The starting design was a 65-residue minibinder that laid its first and third helices against a mostly helical patch of an FAD/FMN-containing dehydrogenase from Saccharopolyspora.

Target sequence: MTRRDAERSLGSAELAAGLADGEWVEPWYGVVVPAARAHDPLTRASAALLRAGPHSVLSGATAAAIHGCNSAADGVVHVTIPYDRELRSQPDLAVHQAWIRECDVVELDGLRTQALDVAITEMLCTGPQRSALDCLEQALAQLGETAERFRMLVAERLMRRRDRRGTRKAAALLQLAWSKPRGELVGGVR

Starting binder: MPLSDFELAEVQGVALQAYAAGKISEEELREFWAELLEQVSDPDELEDMREAMEETYELARELRQ

Predicted complex (target, then binder):
């Protein structure tokens, strides 16, 4: 809940008393949550989206965790905001800027969240290798029979990505992940 | 037939998988990687490939153990 909405709902005096008594906490400026829920991942993710503002999206390891792939979770909430917005990263809130296409956004538990293949692709390119690999393997395990299609979606995103930094590492990690070997080299010995 | 940049990265990953699985030694992995690097003439691309190889090698070594 934004501080403004909390004032409207509770009244300024009751909110101030709750903050003073520790019944409410303000993890990031202008956002208040009940202290009893301050450690809950979905509560923190919701607060982060409120702090980041409209058109923002949960991204990276946070987005993967909302999809059920939480092996890369590290207590930091990752959000991405559009390029026309400005917000600095804060303790436990990592803010990224990118062009956000709405076709790459899904709503999970009422939260704007990167599609899983988008989140995994970005983690493979820019995040810690072990965390990205673990998260990818978790996603592949959950998808079962559609796991190979998911690998192909990530590979396609890597091939089309304009920022080529990290894509070689990401492609190698995608092959290293537990899955059937693919594609013998074309043009090898015949 | 020359491999694209992405195809080279994929082949790098296949060799890493074989190493992580214990199917090839580190020496065999590095010999294969050296052969891949011979196909690359652009010095910036070559350096990028070496960096990716070394970064991913450390993870594969951990998985092998």
């Amino acid at each position: 809940m934004t501080r403004r909405d909390a004032e409207r709902s509770l009244g300024s005096a009751e909110l101030a008393a709750g903050l003073a008594d520790g019944e409410w906490v303000e993890p990031w400026y202008g956002v208040v949550v009940p202290a009893a829920r301050a450690h809950d991942p979905l509560t923190r993710a919701s607060a982060a989206l409120l702090r980041a503002g409209p058109h923002s999206v949960l991204s990276g390891a946070t987005a993967a965790a909302i999809h059920g792939c939480n092996s890369a979770a590290d207590g930091v909430v990752h959000v991405t905001i559009p390029y026309d917005r400005e917000l600095r990263s804060q303790p436990d809130l990592a803010v990224h800027q990118a062009w956000i296409r709405e076709c790459d956004v899904v709503e999970l538990d009422g939260l704007r969240t990167q599609a899983l293949d988008v989140a995994i692709t970005e983690m493979l390119c820019t995040g810690p290798q072990r965390s990205a690999l673990d998260c990818l393997e978790q996603a592949l395990a959950q998808l079962g029979e559609t796991a190979e299609r998911f690998r192909m979606l990530v590979a396609e995103r890597l091939m089309r990505r304009r920022d080529r930094r990290g894509t070689r590492k990401a492609a190698a990690l995608l092959q290293l992940a537990w899955s059937k070997p693919r594609g013998e080299l074309v043009g090898g010995v015949r | 037939m020359p491999l694209s940049d992405f195809e080279l990265a994929e082949v790098q990953g296949v060799a890493l998988q074989a190493y992580a699985a214990g199917k090839i030694s580190e020496e065999e992995l590095r010999e294969f990687w050296a052969e891949l690097l011979e196909q690359v003439s652009d010095p910036d691309e070559l350096e990028d490939m070496r960096e990716a190889m070394e970064e991913t090698y450390e993870l594969a070594r951990e998985l092998r153990q």

Every structure and every effect on binding described here was predicted by computation, not measured.

On binder helix 1, F6 rested against target A155, L158, M159 and A171. Target R168 lay between the two binder helices, forming salt bridges with their D5 and E45 and touching their A9, M49 and A52. Further along helix 3, T56, L59 and L63 covered a strip that included target L133, L173 and L176.

In round 1, A20V and T56V made the modelled interface deteriorate. Binder A20 had grazed target L176, while T56 had sat against target K169 and L173. Valine keeps threonine's shape without its hydroxyl, but the variant could not be placed reliably, so the cause was unclear. The starting design remained the reference, the best design so far and the base for new mutations.

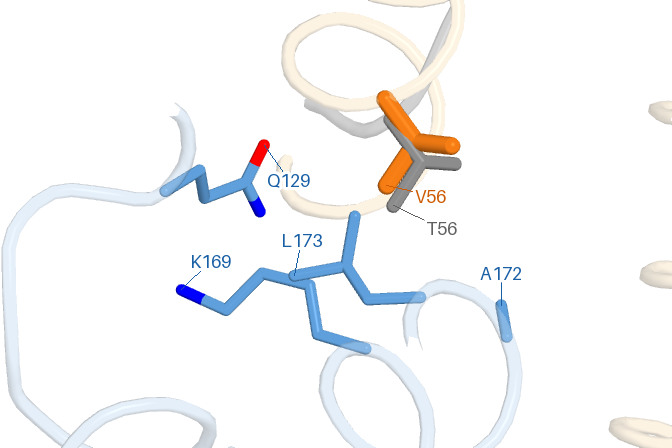
T56V beside target Q129, K169, A172 and L173, with the old side chain gray, the new one orange and target residues blue. Throughout, dashed lines are the polar contacts of just the one model drawn; the description keeps to bonds found in a majority of the models.

Round 2 combined L3K, Q17R and L63W, and underperformed in silico. Of the three original residues, only L63 had made a firm contact, with target L176. Tryptophan may have been too bulky there, though no dependable pose emerged to show it.

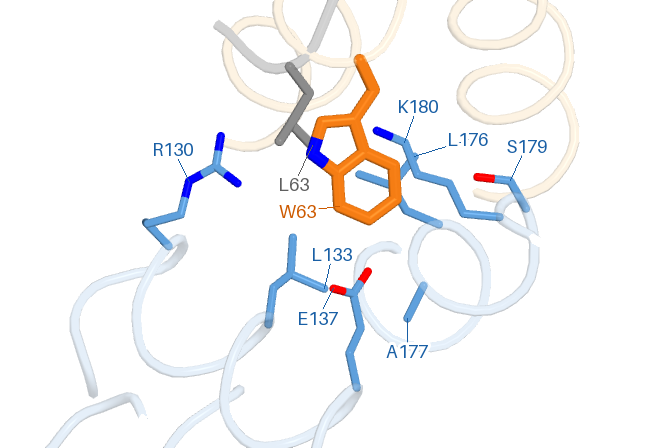
L63W among target R130, L133, E137 and L176.

With A20T and L59E in round 3, the modelled interface deteriorated sharply, and the binder's position became uncertain. Its L59 had nestled against target Q129, R130 and L133. A carboxylate is costly to remove from water, which may have outweighed any attraction to the target arginine.

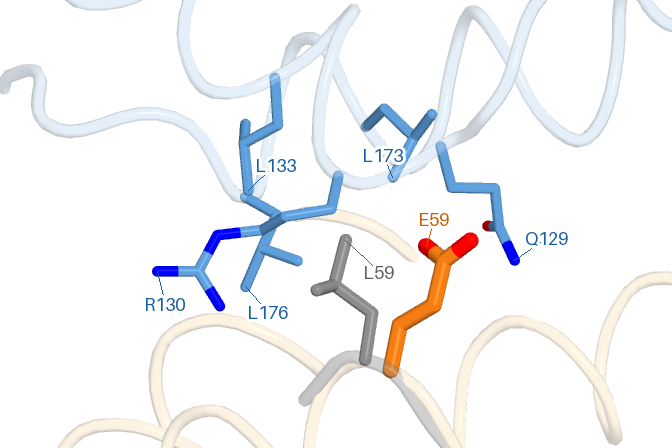
L59E laid onto the earlier pose, near target Q129, R130 and L133.

Round 4 paired E10G with A21Q and underperformed the reference in silico. Binder E10 had only brushed target Q175, and A21 had no steady partner, so the old contacts did not explain why the variant lacked a clear pose.

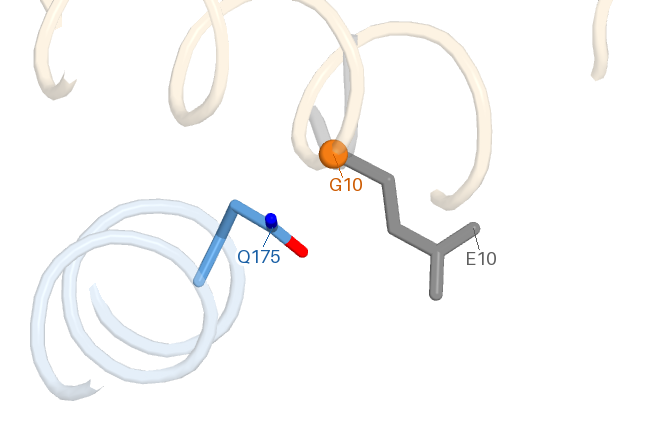
E10G next to target Q175.

L3E, E10D and E45M followed in round 5, and the modelled interface deteriorated. Methionine could not preserve the salt bridge from binder E45 to target R168. That loss was a plausible cause, but three mutations and an unresolved pose left it unproven.

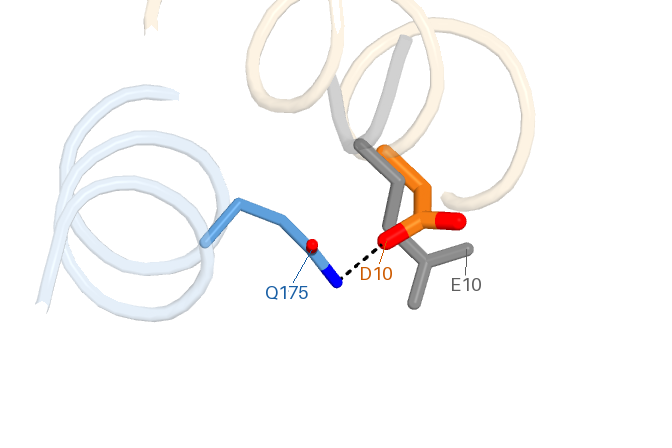
E10D next to target Q175.

Round 6, F6S with A52F, underperformed by a wide margin in silico and gave no trustworthy placement. Serine removed the ring that had covered target L158 and M159, while phenylalanine added bulk where a small alanine had met target R168. Lost hydrophobic contact, crowding or both could have been responsible.

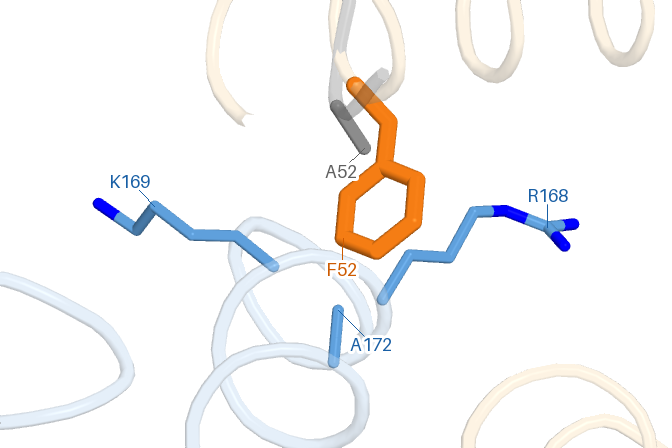
A52F laid onto the earlier pose, near target R168, K169 and A172.

After L3E and E62P in round 7, the modelled interface deteriorated. Binder L3 lay in a loop without a steady target contact, whereas E62 had formed a salt bridge with target R130. Proline removes that charge and tends to disrupt helices, which might explain the poorly defined pose.

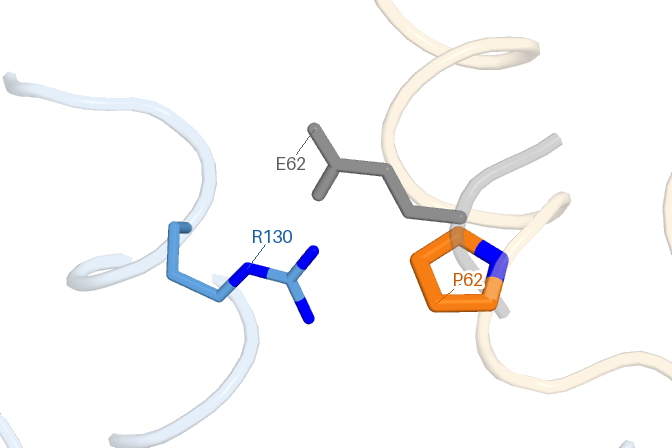
E62P beside target R130.

Round 8 introduced F6E and E10Q, which underperformed badly in silico. The binder again had no reliable position. Both polar replacements of its F6 had now accompanied large setbacks, suggesting that the surface around target M159 needed a nonpolar partner.

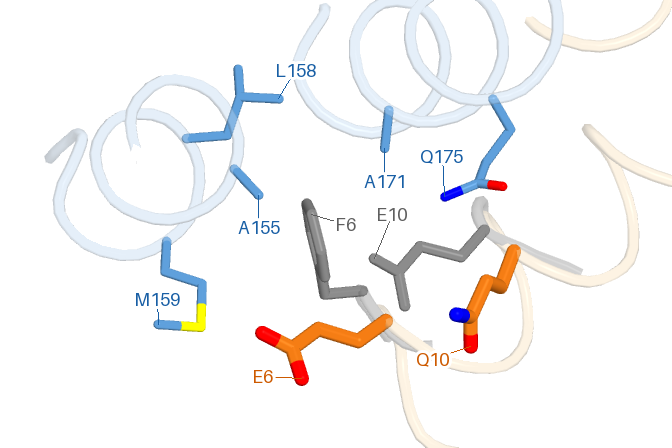
F6E and E10Q with target A155, L158, M159, A171 and Q175.

In round 9, Q17R and A21Q made the modelled interface improve. Binder Q17 had merely skimmed the target, but R17 lay against target L176 and W178 and hydrogen-bonded to the backbone of target A177. Binder Q21 also reached target W178. The longer side chains appeared to anchor this end of helix 1, even though R17 came close to the like charge of target R151. This variant became the reference.

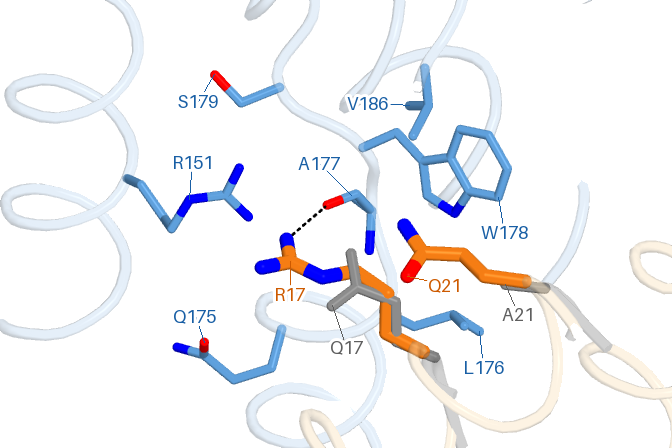
Q17R and A21Q with target R151, L176, A177 and W178.

Round 10 brought E55K and L59K, and the modelled interface deteriorated severely, leaving no credible pose. In the reference, E55 only lightly touched target Q129 and K169, while L59 sat against target Q129, R130 and L133. Either charge at position 59 had now accompanied a large loss, consistent with a need for leucine's hydrophobic surface.

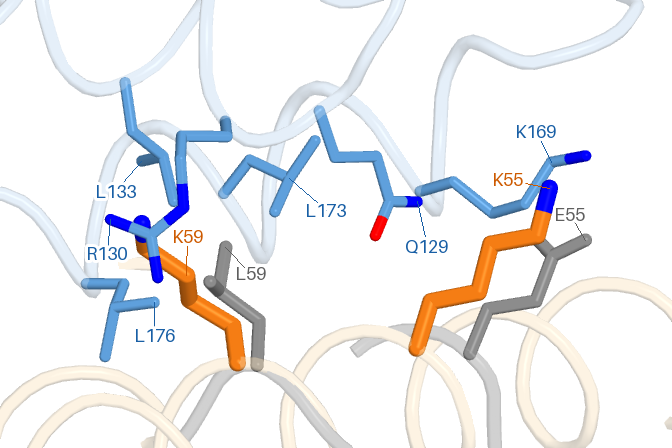
L59K and E55K near target Q129, R130, L133 and K169.

Q21N and E55K, in round 11, underperformed in silico. Binder K55 made a backbone hydrogen bond to target Q129, but N21, one methylene shorter than glutamine, no longer reached target W178. Binder R17 also lost its hydrogen bond to target A177, suggesting that reach at position 21 helped to steady its neighbor.

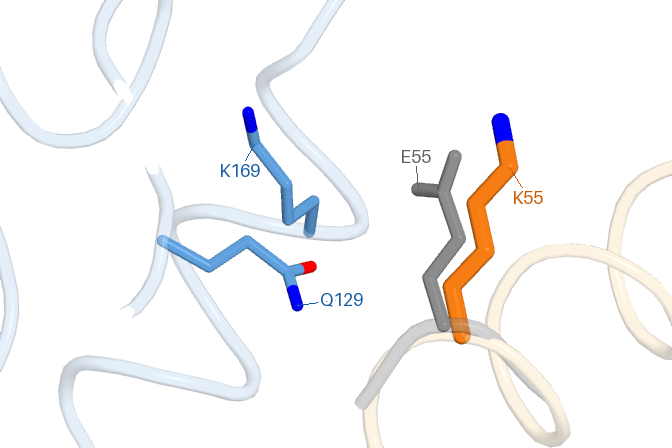
E55K beside target Q129 and K169.

Round 12 combined F6I, E10G and A20V, and the modelled interface improved greatly. Binder I6 kept a hydrophobic contact with target M159 and added target T167, V20 reached target W178, and G10 retained only a light touch on target A171 and Q175. On helix 3, A52 gained contact with target R168 and T56 with target A172, although binder Q12 left that alanine.

Smaller side chains at positions 6 and 10 may have let the helices settle more snugly. Yet E10G and A20V had each appeared in an unsuccessful combination, and no mutation could be credited alone. All three entered the reference.

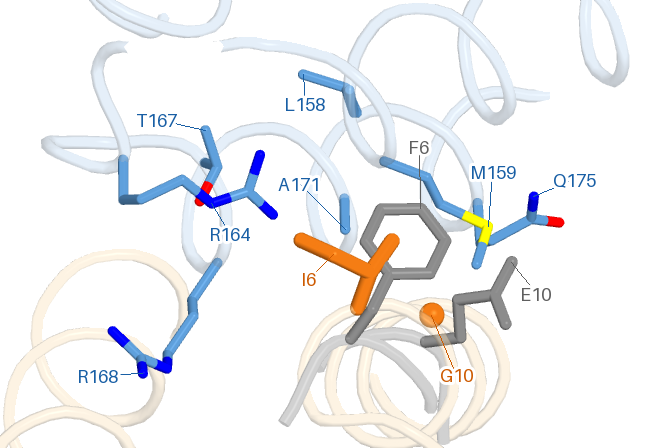
F6I and E10G among target M159, R164, T167, A171 and Q175.

L16F, E45R and D48P, in round 13, underperformed heavily in silico. Binder F16 gained contact with target L176, but D48's salt bridge to target R168 vanished, and neither R45 nor P48 held the target. The pose shifted, and binder D5 and A9 lost their contacts with that arginine while E55 paired with it instead. A proline within helix 3 and a reversed charge nearby probably cost more than the new contacts returned.

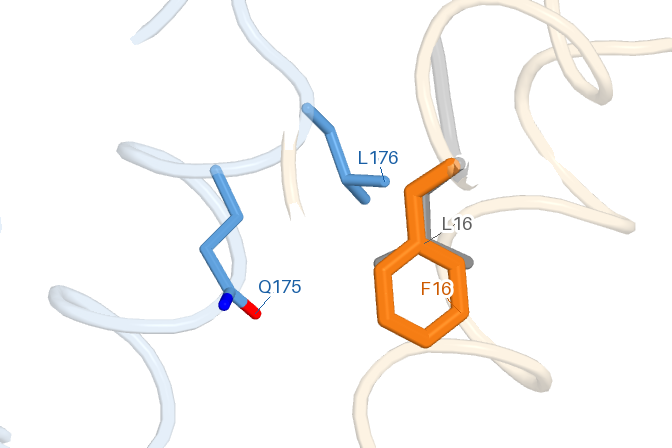
L16F near target Q175 and L176, with the old binder laid onto the new pose.

With L16Q and E62Q in round 14, the modelled interface deteriorated. Binder position 16 stayed marginal, while Q62 offered target R130 a hydrogen bond in place of a salt bridge, and binder E55 lost contact with target K169. As in round 7, the charge at position 62 seemed worth keeping.

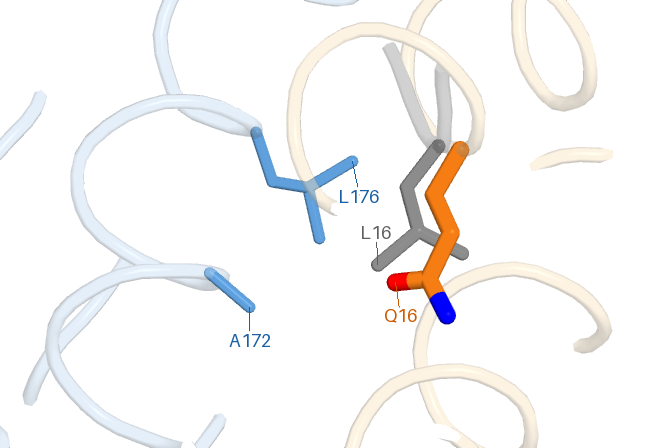
L16Q beside target A172 and L176.

Round 15 tested R17M and T56A, which greatly underperformed in silico and could not be positioned with confidence. Methionine lacked the polar group suited to R17's hydrogen bonds with the target backbone at Q175 and A177. Alanine offered less surface than T56 to target K169, A172 and L173. Both helices may thus have lost support.

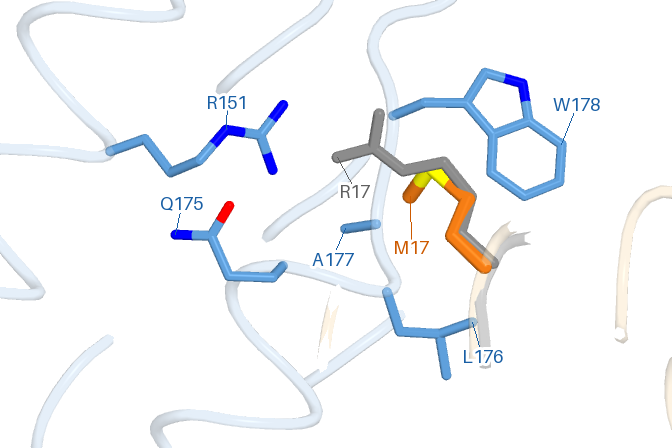
R17M laid onto the earlier pose, near target R151, L176, A177 and W178.

D5S and M49F, in round 16, outperformed the reference in silico. Binder S5 exchanged a salt bridge with target R168 for a hydrogen bond, and F49 lay against that arginine as methionine had. An aromatic face can interact favorably with arginine's positive group, which may have compensated for the lost charge. Binder E7 also gained contact with target M159, while E55 lost target K169. Both mutations were carried forward.

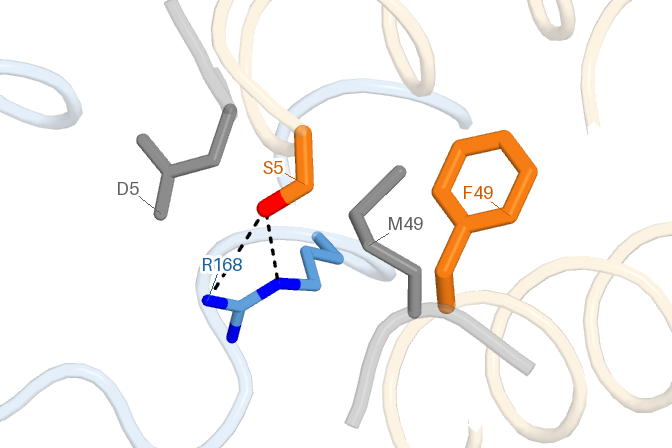
D5S and M49F around target R168.

In round 17, E7S, F49W and L59Y made the modelled interface deteriorate steeply. The replaced residues had touched target M159, target R168, and target Q129 and R130, respectively. The two larger side chains may have crowded helix 3 against the target, but no reliable pose was available to confirm this.

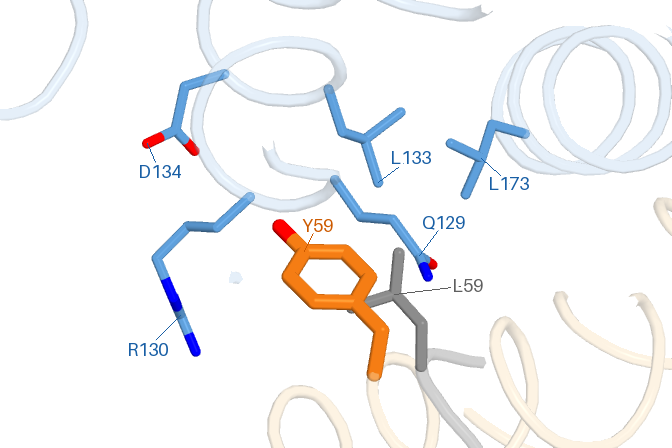
L59Y among target Q129, R130, L133, D134 and L173.

Round 18 paired R17Y with L59Y and strongly underperformed in silico. Binder Y17 kept target L176 but traded target A177 and W178 for S179, K180, P181 and a hydrogen bond to E184. Binder Y59 left target Q129 and lay against target R130, L133 and L176. Meanwhile binder E7, Q21 and T56 lost target M159, W178 and A172, respectively. The tyrosines apparently found new partners at the expense of a better arrangement.

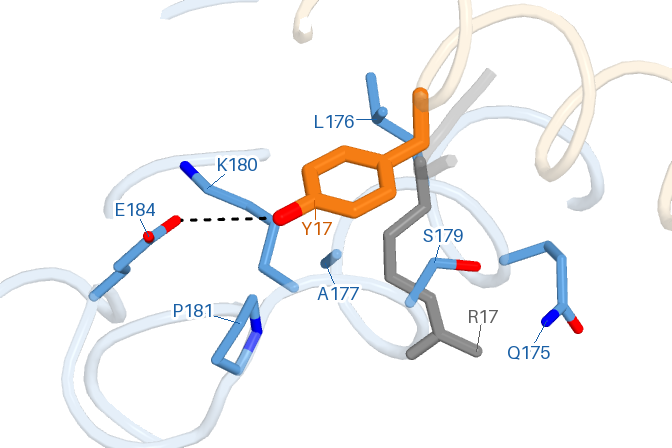
R17Y with target L176, A177, S179, K180, P181 and E184.

The best design overall was therefore that of round 16, carrying D5S, F6I, E10G, Q17R, A20V, A21Q and M49F. It far outperformed the starting design in silico, and its interface was predicted with confidence.

Final binder: MPLSSIELAGVQGVALRAYVQGKISEEELREFWAELLEQVSDPDELEDFREAMEETYELARELRQ

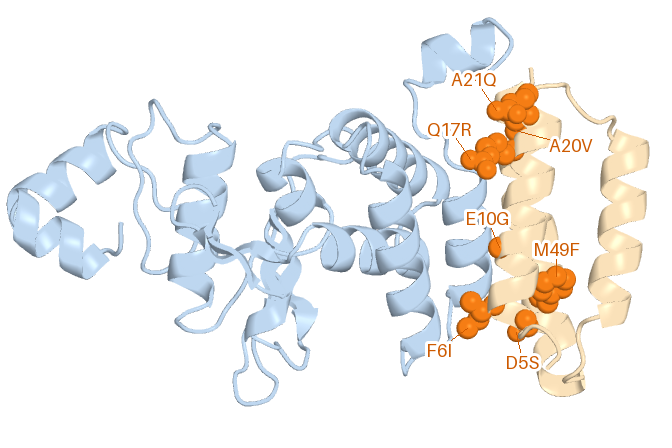
The whole final complex, with the target pale blue, the binder pale orange and side chains that differ from the start as orange spheres.

Because mutations always came in groups, the preferences at single positions remained inferences. On binder helix 1, the predictions favored a hydrophobic residue such as isoleucine at position 6 against target M159, arginine at 17 to reach the backbone of target A177, and glutamine at 21 against target W178. Around target R168, they favored a mixed enclosure of binder side chains: a hydrogen-bonding residue at 5, small residues at 9 and 52, acids at 45 and 48, and phenylalanine at 49. Further along helix 3, they favored keeping threonine at 56, leucine at 59 and glutamate at 62, the latter two near target R130. They disfavored combinations that put polar residues at 6, a charge or tyrosine at 59, or proline in helix 3, or that gave up the contacts with the target's A177 and W178 loop.